Researcher: The target is a valyl-tRNA synthetase tRNA-binding arm domain-containing protein from Strongyloidea, possibly just one domain of it: MTPRSMKQVTTGPRQPIAAVFKANAAITPQEQLQKKIDKIKLKLTEIAKLEERINSGDIIPLPNQVAKVNRKTEYENEIEKLTEEMEKL

The starting binder is a nanobody: QVQLVESGGGLVQAGGSLRLSCAASGFTISSNSIHWYRQAPGKEREWVAAIPRSGGGTHYADSVKGRFTISRDNAKNTVYLQMNSLKPEDTAVYYCNVYARDSSGLLTPYWGQGTQVTVSS

Folding the sequences together gives this model.
């Protein structure tokens, strides 16, 4: 199932720099999963900051802020799934 | 299962003092910020004061700064609102409020039943 990639590599360096970056920048499945994980970690960081502001009394939470905080478990579960997928690669 | 019960309200003359209590059960108040709100007849409910879970950095509405003090006793799982120099404008039902996690882990607002404060001129 890796039919044509090695043929293209053997043709040498006549590819333009943009095409080389696309061929070399093809995201591995591990890199793709890690980027998804990193985006979710940023959302968890935002949630932790918001939850701390609520618990410190700095803000009176709006309904959308409560809903944002309440997605914490969903995001934690998604990281667990993505980590398991990465371990199987 | 989370419950808040306010007490200590009553009738007092202008210039007087009252201390309200908010007794909590079903959660530990040291884990959460606790707020006082009030609602006067015909008006929207307004925020009055907050005490953070850490106990430092209490917060007050401008209308009560210097007159009201929020505090807590973690051993009794109770929050207090000391109200001094009371004015007729302070007449309202006073509520305590917490955002705490329910049995499903969702951050949920909880309110007490309220306690009436009436300040006569």
């Amino acid at each position: 199932m890796t039919p044509r990639s090695m043929k293209q590599v053997t043709t040498g360096p006549r590819q333009p720099i943009a095409a080389v970056f696309k061929a070399n920048a093809a995201i591995t499945p591990q890199e793709q999963l890690q980027k998804k994980i990193d985006k979710i970690k940023l959302k968890l960081t935002e949630i932790a900051k918001l939850e701390e502001r609520i618990n410190s009394g700095d803000i009176i939470p709006l309904p959308n802020q409560v809903a944002k905080v309440n997605r914490k478990t969903e995001y934690e579960n998604e990281i667990e799934k993505l980590t398991e997928e990465m371990e199987k690669l | 299962q989370v419950q808040l019960v306010e007490s200590g309200g009553g009738l007092v003359q202008a210039g007087g003092s009252l201390r309200l209590s908010c007794a909590a059960s079903g959660f530990t108040i040291s884990s959460n910020s606790i707020h006082w709100y009030r609602q006067a007849p015909g008006k929207e409910r307004e925020w009055v004061a907050a005490i953070p879970r850490s106990g430092g950095g209490t917060h007050y509405a401008d209308s009560v700064k210097g007159r009201f003090t929020i505090s807590r006793d973690n051993a009794k799982n109770t929050v207090y609102l000391q109200m001094n120099s009371l004015k007729p404008e302070d007449t309202a039902v006073y509520y305590c409020n917490v955002y705490a996690r329910d049995s499903s882990g969702l951050l949920t607002p909880y309110w007490g039943q309220g306690t009436q404060v009436t300040v006569s001129s």

Where do they meet?

Modeller: On the target's helical residues E51, E52, I54, N55, S56, V66, V69, N70 and K72, and the loop from G57 to P61. The structures and every effect on binding discussed here are computed predictions, not measurements. Numbering runs sequentially along each chain, with no antibody scheme. Each trial makes swaps in the template, meaning the best nanobody so far.

Researcher: The first trial is L107T, in CDR3. The leucine rests against target V69 and makes a backbone hydrogen bond to target N70.

Modeller: The modelled interaction gets weaker, and the nanobody has no reliable placement. Threonine is shorter and more polar, so it probably cannot supply leucine's hydrophobic contact. The template stays.

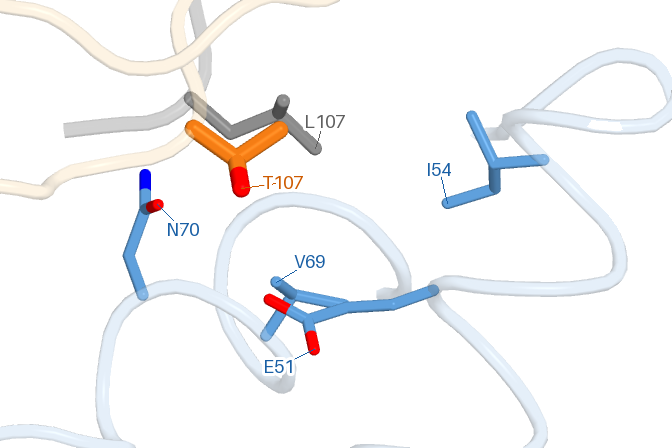
L107T is shown near target E51, I54, V69 and N70, with the old side chain gray, the new one orange and target residues blue. Throughout, dashed lines are the polar contacts of just the one model drawn; the text goes by what most predictions agree on, which may be fewer bonds.

Researcher: What about S33M/P52K? In CDR1, S33 touches target N55, pairs with it backbone to backbone, and hydrogen-bonds to the backbone of target I54. In CDR2, P52 lies against target S56.

Modeller: The pair is predicted to be harmful and is dropped. No dependable pose emerges. Methionine may crowd a spot where the backbones come close, but its effect cannot be separated from the lysine's.

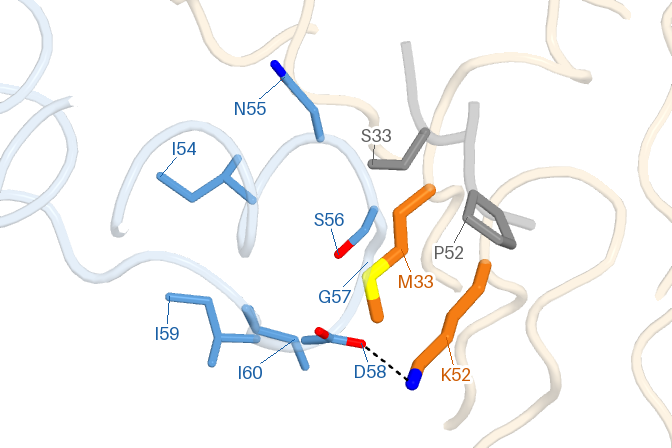
S33M/P52K is shown with target residues I54 through I60.

Researcher: Next is R53Y/L107H. R53, in CDR2, forms a salt bridge with target E52 and meets target N55 through both packing and a backbone hydrogen bond. L107 still contacts target V69 and N70.

Modeller: The modelled interface deteriorates, so neither is kept. The docking is too uncertain to read contacts from. Tyrosine gives up the charge that complements E52, while histidine puts a polar ring beside a hydrophobic residue. Either could be responsible.

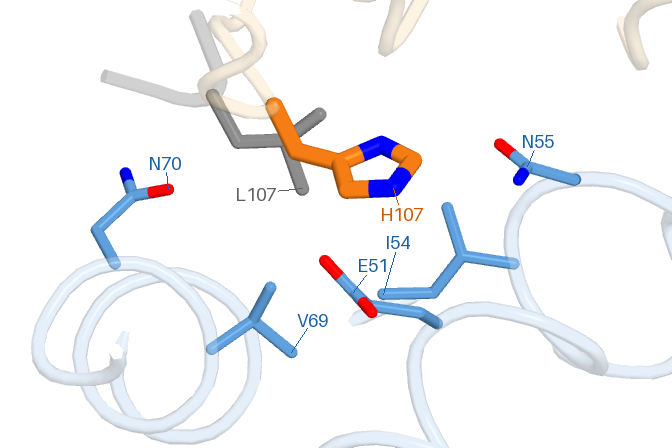
L107H is shown with target E51, I54, N55, V69 and N70.

Researcher: And P52R alone, replacing the proline beside target S56?

Modeller: This is expected to enhance affinity, and it joins the template. R52 lies along target G57 and D58 and forms a salt bridge with D58. Binder H35 gains contact with target I60, while binder R53 shifts its packing from target N55 to S56 and gains a backbone hydrogen bond there. The likely benefit is a long, positive side chain reaching an acidic group that proline cannot engage.

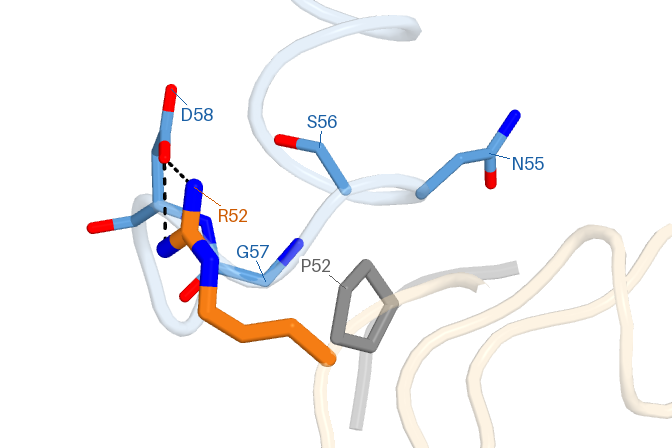
P52R is shown with target N55, S56, G57 and D58.

Researcher: How does N32F fare? That CDR1 asparagine only grazes target N55.

Modeller: The modelled interaction gets weaker, and the template keeps N32. The phenylalanine hardly reaches N55 either. Meanwhile, binder S33 loses its hydrogen bond to the backbone of target I54, and binder R53 loses its backbone bond with target S56. The ring may disturb its neighbours without offering much in return.

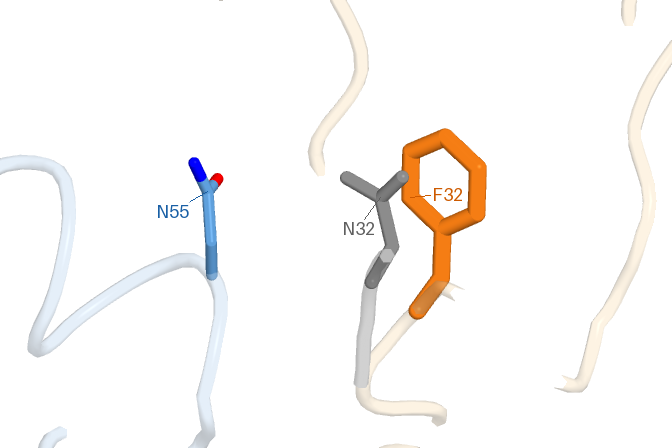
N32F is shown beside target N55.

Researcher: Consider G105T/L106T, in CDR3. G105 just brushes target N70, and L106 sits against it.

Modeller: Affinity is expected to fall, so the pair is set aside. Both threonines make only marginal contact with N70. Losing leucine's packing is a plausible cause, though replacing a flexible glycine could also strain the loop.

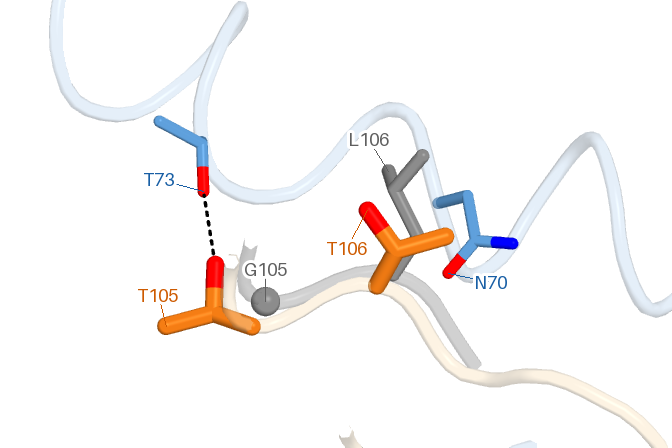
G105T/L106T is shown with target N70 and T73.

Researcher: Now S33D/Y99W. S33 hydrogen-bonds to the backbones of target I54 and N55. Y99, in CDR3, lies against target I54, P61 and V66.

Modeller: The modelled interface deteriorates sharply, and the template is unchanged. There is no trustworthy pose. Aspartate could place a negative charge near backbone carbonyl oxygens, or tryptophan could be too bulky. This trial cannot distinguish the two.

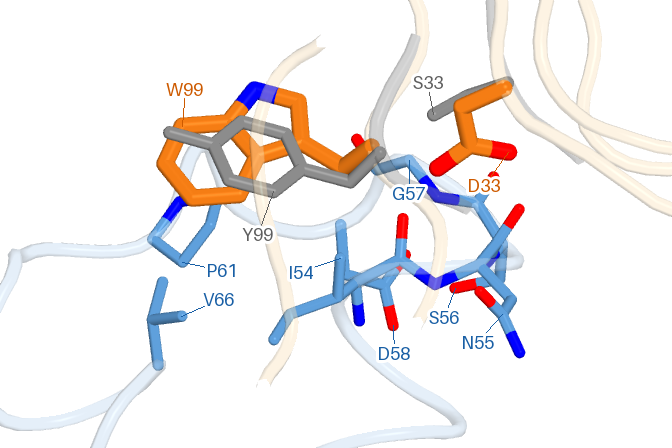
S33D/Y99W, laid onto the earlier design's pose, is shown with target I54 through D58, P61 and V66.

Researcher: What of S33G/T108R? S33 has those same hydrogen bonds, and T108, in CDR3, has no consistent contact with the target.

Modeller: Together they are predicted to be helpful, and both enter the template. G33 keeps the backbone bond with target N55 but loses the bond to I54. R108 makes no lasting contact, and binder R52 stops touching target G57. The contacts do not explain the gain, and neither swap can be credited alone.

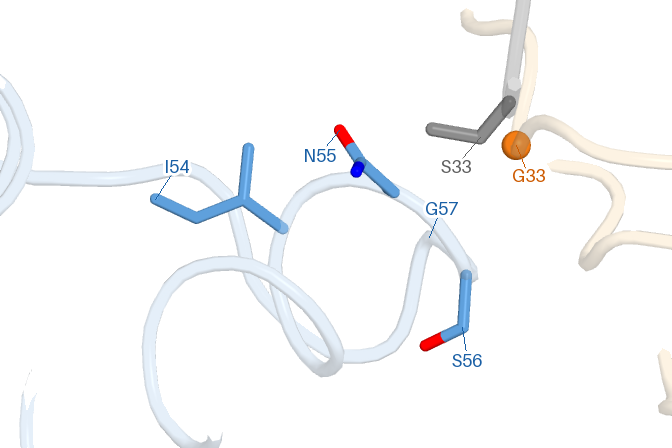
S33G is shown with target I54, N55, S56 and G57.

Researcher: Then G33R, at the glycine whose backbone pairs with target N55?

Modeller: The modelled interaction gets much weaker, so glycine stays. The nanobody no longer settles into a credible position. As this is a lone swap, it points directly at position 33, where the close approach of the backbones probably leaves no room for arginine.

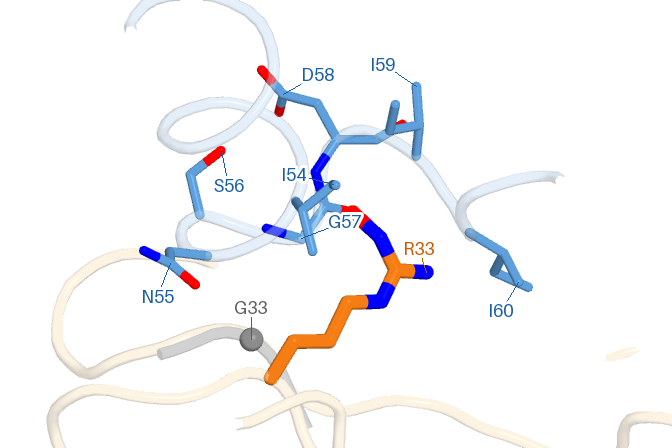
G33R is shown with target residues I54 through I60.

Researcher: Take L107R. In this template, the leucine touches target I54 as well as V69, and retains its backbone bond to N70.

Modeller: That is predicted to be very harmful and is discarded. Its placement is uncertain. I54 and V69 offer a hydrophobic surface, which would poorly compensate a charged group for leaving water. With the threonine result, this suggests that the position needs nonpolar bulk.

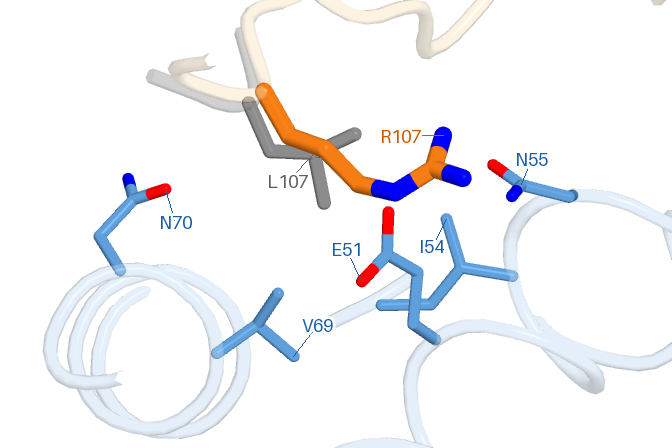
L107R, laid onto the earlier design's pose, is shown with target E51, I54, N55, V69 and N70.

Researcher: And R101K/L107E? R101, in CDR3, forms a salt bridge with target E51 and sits near the like charge of target K72. L107 contacts target I54, V69 and N70 as before.

Modeller: A large loss of affinity is expected, and neither swap is retained. No convincing arrangement appears. Glutamate on that hydrophobic patch is the natural suspect, given the other swaps at 107. However, lysine has less reach and fewer hydrogen-bond donors than arginine, so it may contribute.

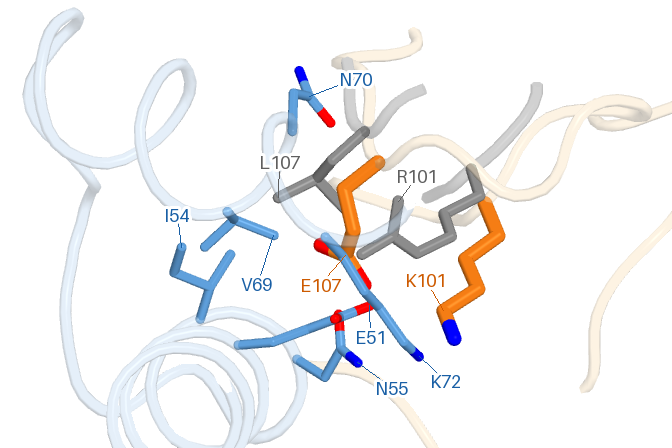
R101K/L107E, laid onto the earlier design's pose, is shown with target E51, I54, N55, V69, N70 and K72.

Researcher: What happens with Y99W by itself? The tyrosine currently touches target I54 and P61.

Modeller: The modelled interface improves, and W99 goes into the template. It keeps those contacts and also reaches target V66. The broader ring probably covers this nonpolar patch more fully. That casts suspicion on aspartate in the earlier S33D/Y99W trial, although the template has changed since then.

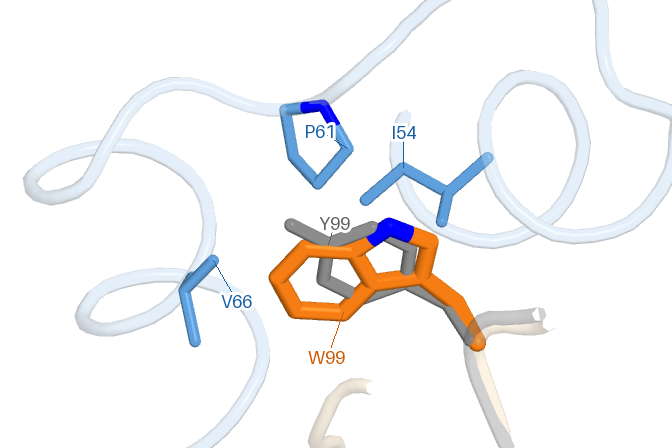
Y99W is shown with target I54, P61 and V66.

Researcher: N32F comes up again on this template, where the asparagine still only skims target N55.

Modeller: Here it is predicted to be harmless, with about the same result as the template, so N32 remains. The ring now rests against N55, but an added contact need not bring a benefit. Compared with the earlier trial, this suggests that a swap's effect depends on the residues around it.

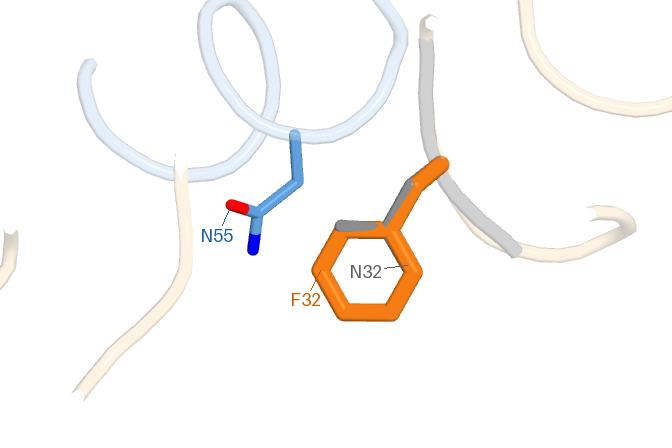
N32F is shown next to target N55.

Researcher: How about N32S/G33L? N32 has its faint contact with target N55, and G33 its backbone bond to the same residue.

Modeller: The modelled interaction becomes far weaker, and the pair is rejected. The pose cannot be trusted. Crowding by leucine would fit the other trials with anything larger than serine at 33, though the swap at 32 is not ruled out.

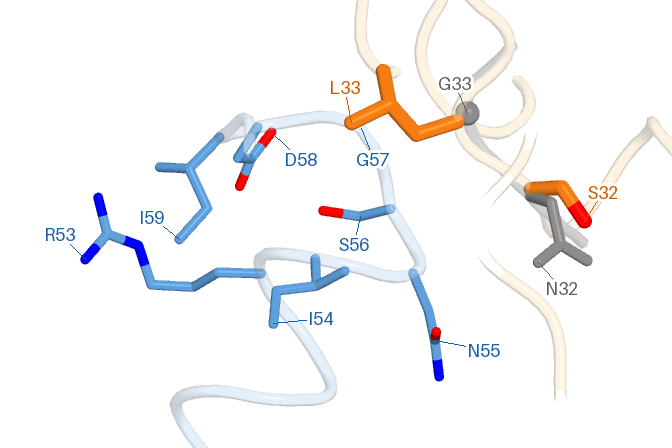
N32S/G33L, laid onto the earlier design's pose, is shown with target residues R53 through I59.

Researcher: Next, R53H/A100K. Binder R53 has its salt bridge with target E52, plus packing and a backbone bond with target S56. A100, in CDR3, has no stable contact with the target.

Modeller: These are expected to enhance affinity, and the template takes both. H53 hydrogen-bonds to E52 in place of the salt bridge and preserves the S56 contacts. K100 does not engage the target steadily. Elsewhere, binder H35 gains contact with target G57, binder R52 nestles against target D58, and binder H59 hydrogen-bonds to D58. The more compact histidine may let CDR2 settle against the target's loop, but an indirect effect of the lysine is also possible.

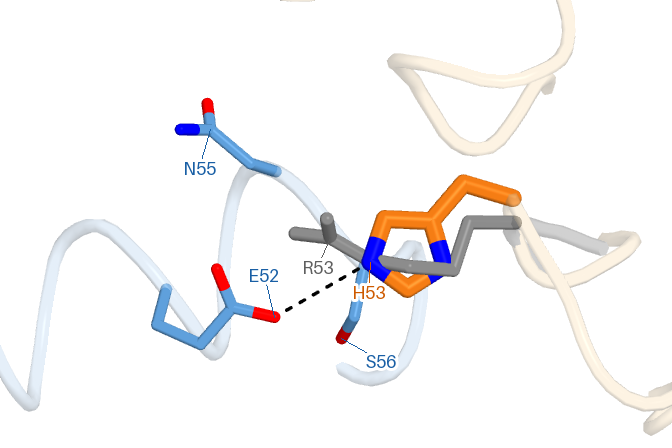
R53H is shown with target E52, N55 and S56.

Researcher: And R101H/L107F? R101 pairs with target E51, hydrogen-bonds to the backbone of target V69 and remains near target K72. L107 lies against target I54 and V69, with its backbone bond to N70.

Modeller: The modelled interface deteriorates, so the template stands. F107 keeps leucine's contacts. H101 hydrogen-bonds to E51, but the salt bridge and the bond to V69 are gone, along with the close approach to K72. Those lost bonds may explain the decline, though phenylalanine could also fit less well.

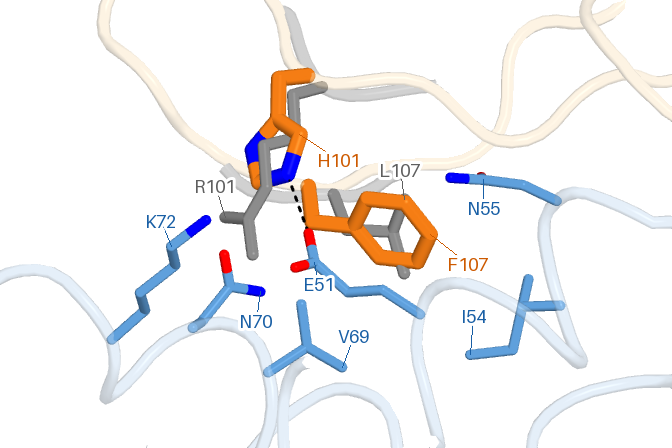
R101H/L107F is shown with target E51, I54, N55, V69, N70 and K72.

Researcher: Which design comes out best overall?

Modeller: The one carrying S33G/P52R/R53H/Y99W/A100K/T108R. Its modelled interaction is much stronger than the starting nanobody's, and its interface is predicted with confidence. Its sequence is: QVQLVESGGGLVQAGGSLRLSCAASGFTISSNGIHWYRQAPGKEREWVAAIRHSGGGTHYADSVKGRFTISRDNAKNTVYLQMNSLKPEDTAVYYCNVWKRDSSGLLRPYWGQGTQVTVSS

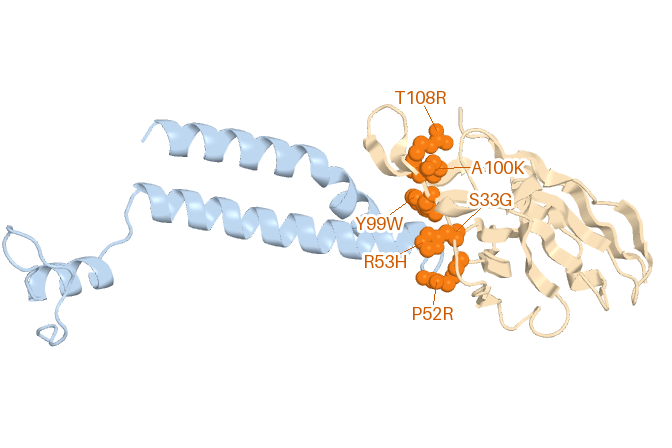
The whole final complex is shown with the target pale blue, the binder pale orange and side chains that differ from the start as orange spheres.

Researcher: So what does this target want from a binder?

Modeller: The predictions favor hydrophobic cover for its nonpolar patches: tryptophan at binder position 99 over target I54, P61 and V66, and leucine at 107 over target I54 and V69. Binder L106 against target N70 and framework W47 against target I60 add further packing.

They also favor partners for the target's acidic residues: arginine at binder position 52 for D58, supported by binder H59, arginine at 101 for E51, and a hydrogen-bonding residue such as histidine at 53 for E52. Binder position 33 does best when tiny, as glycine or serine, with its backbone paired to target N55. The separate value of binder K100 and R108 is unresolved.

The predictions argue against bulk or charge at binder position 33 and polar or charged side chains at 107, and they show no gain from phenylalanine at 32.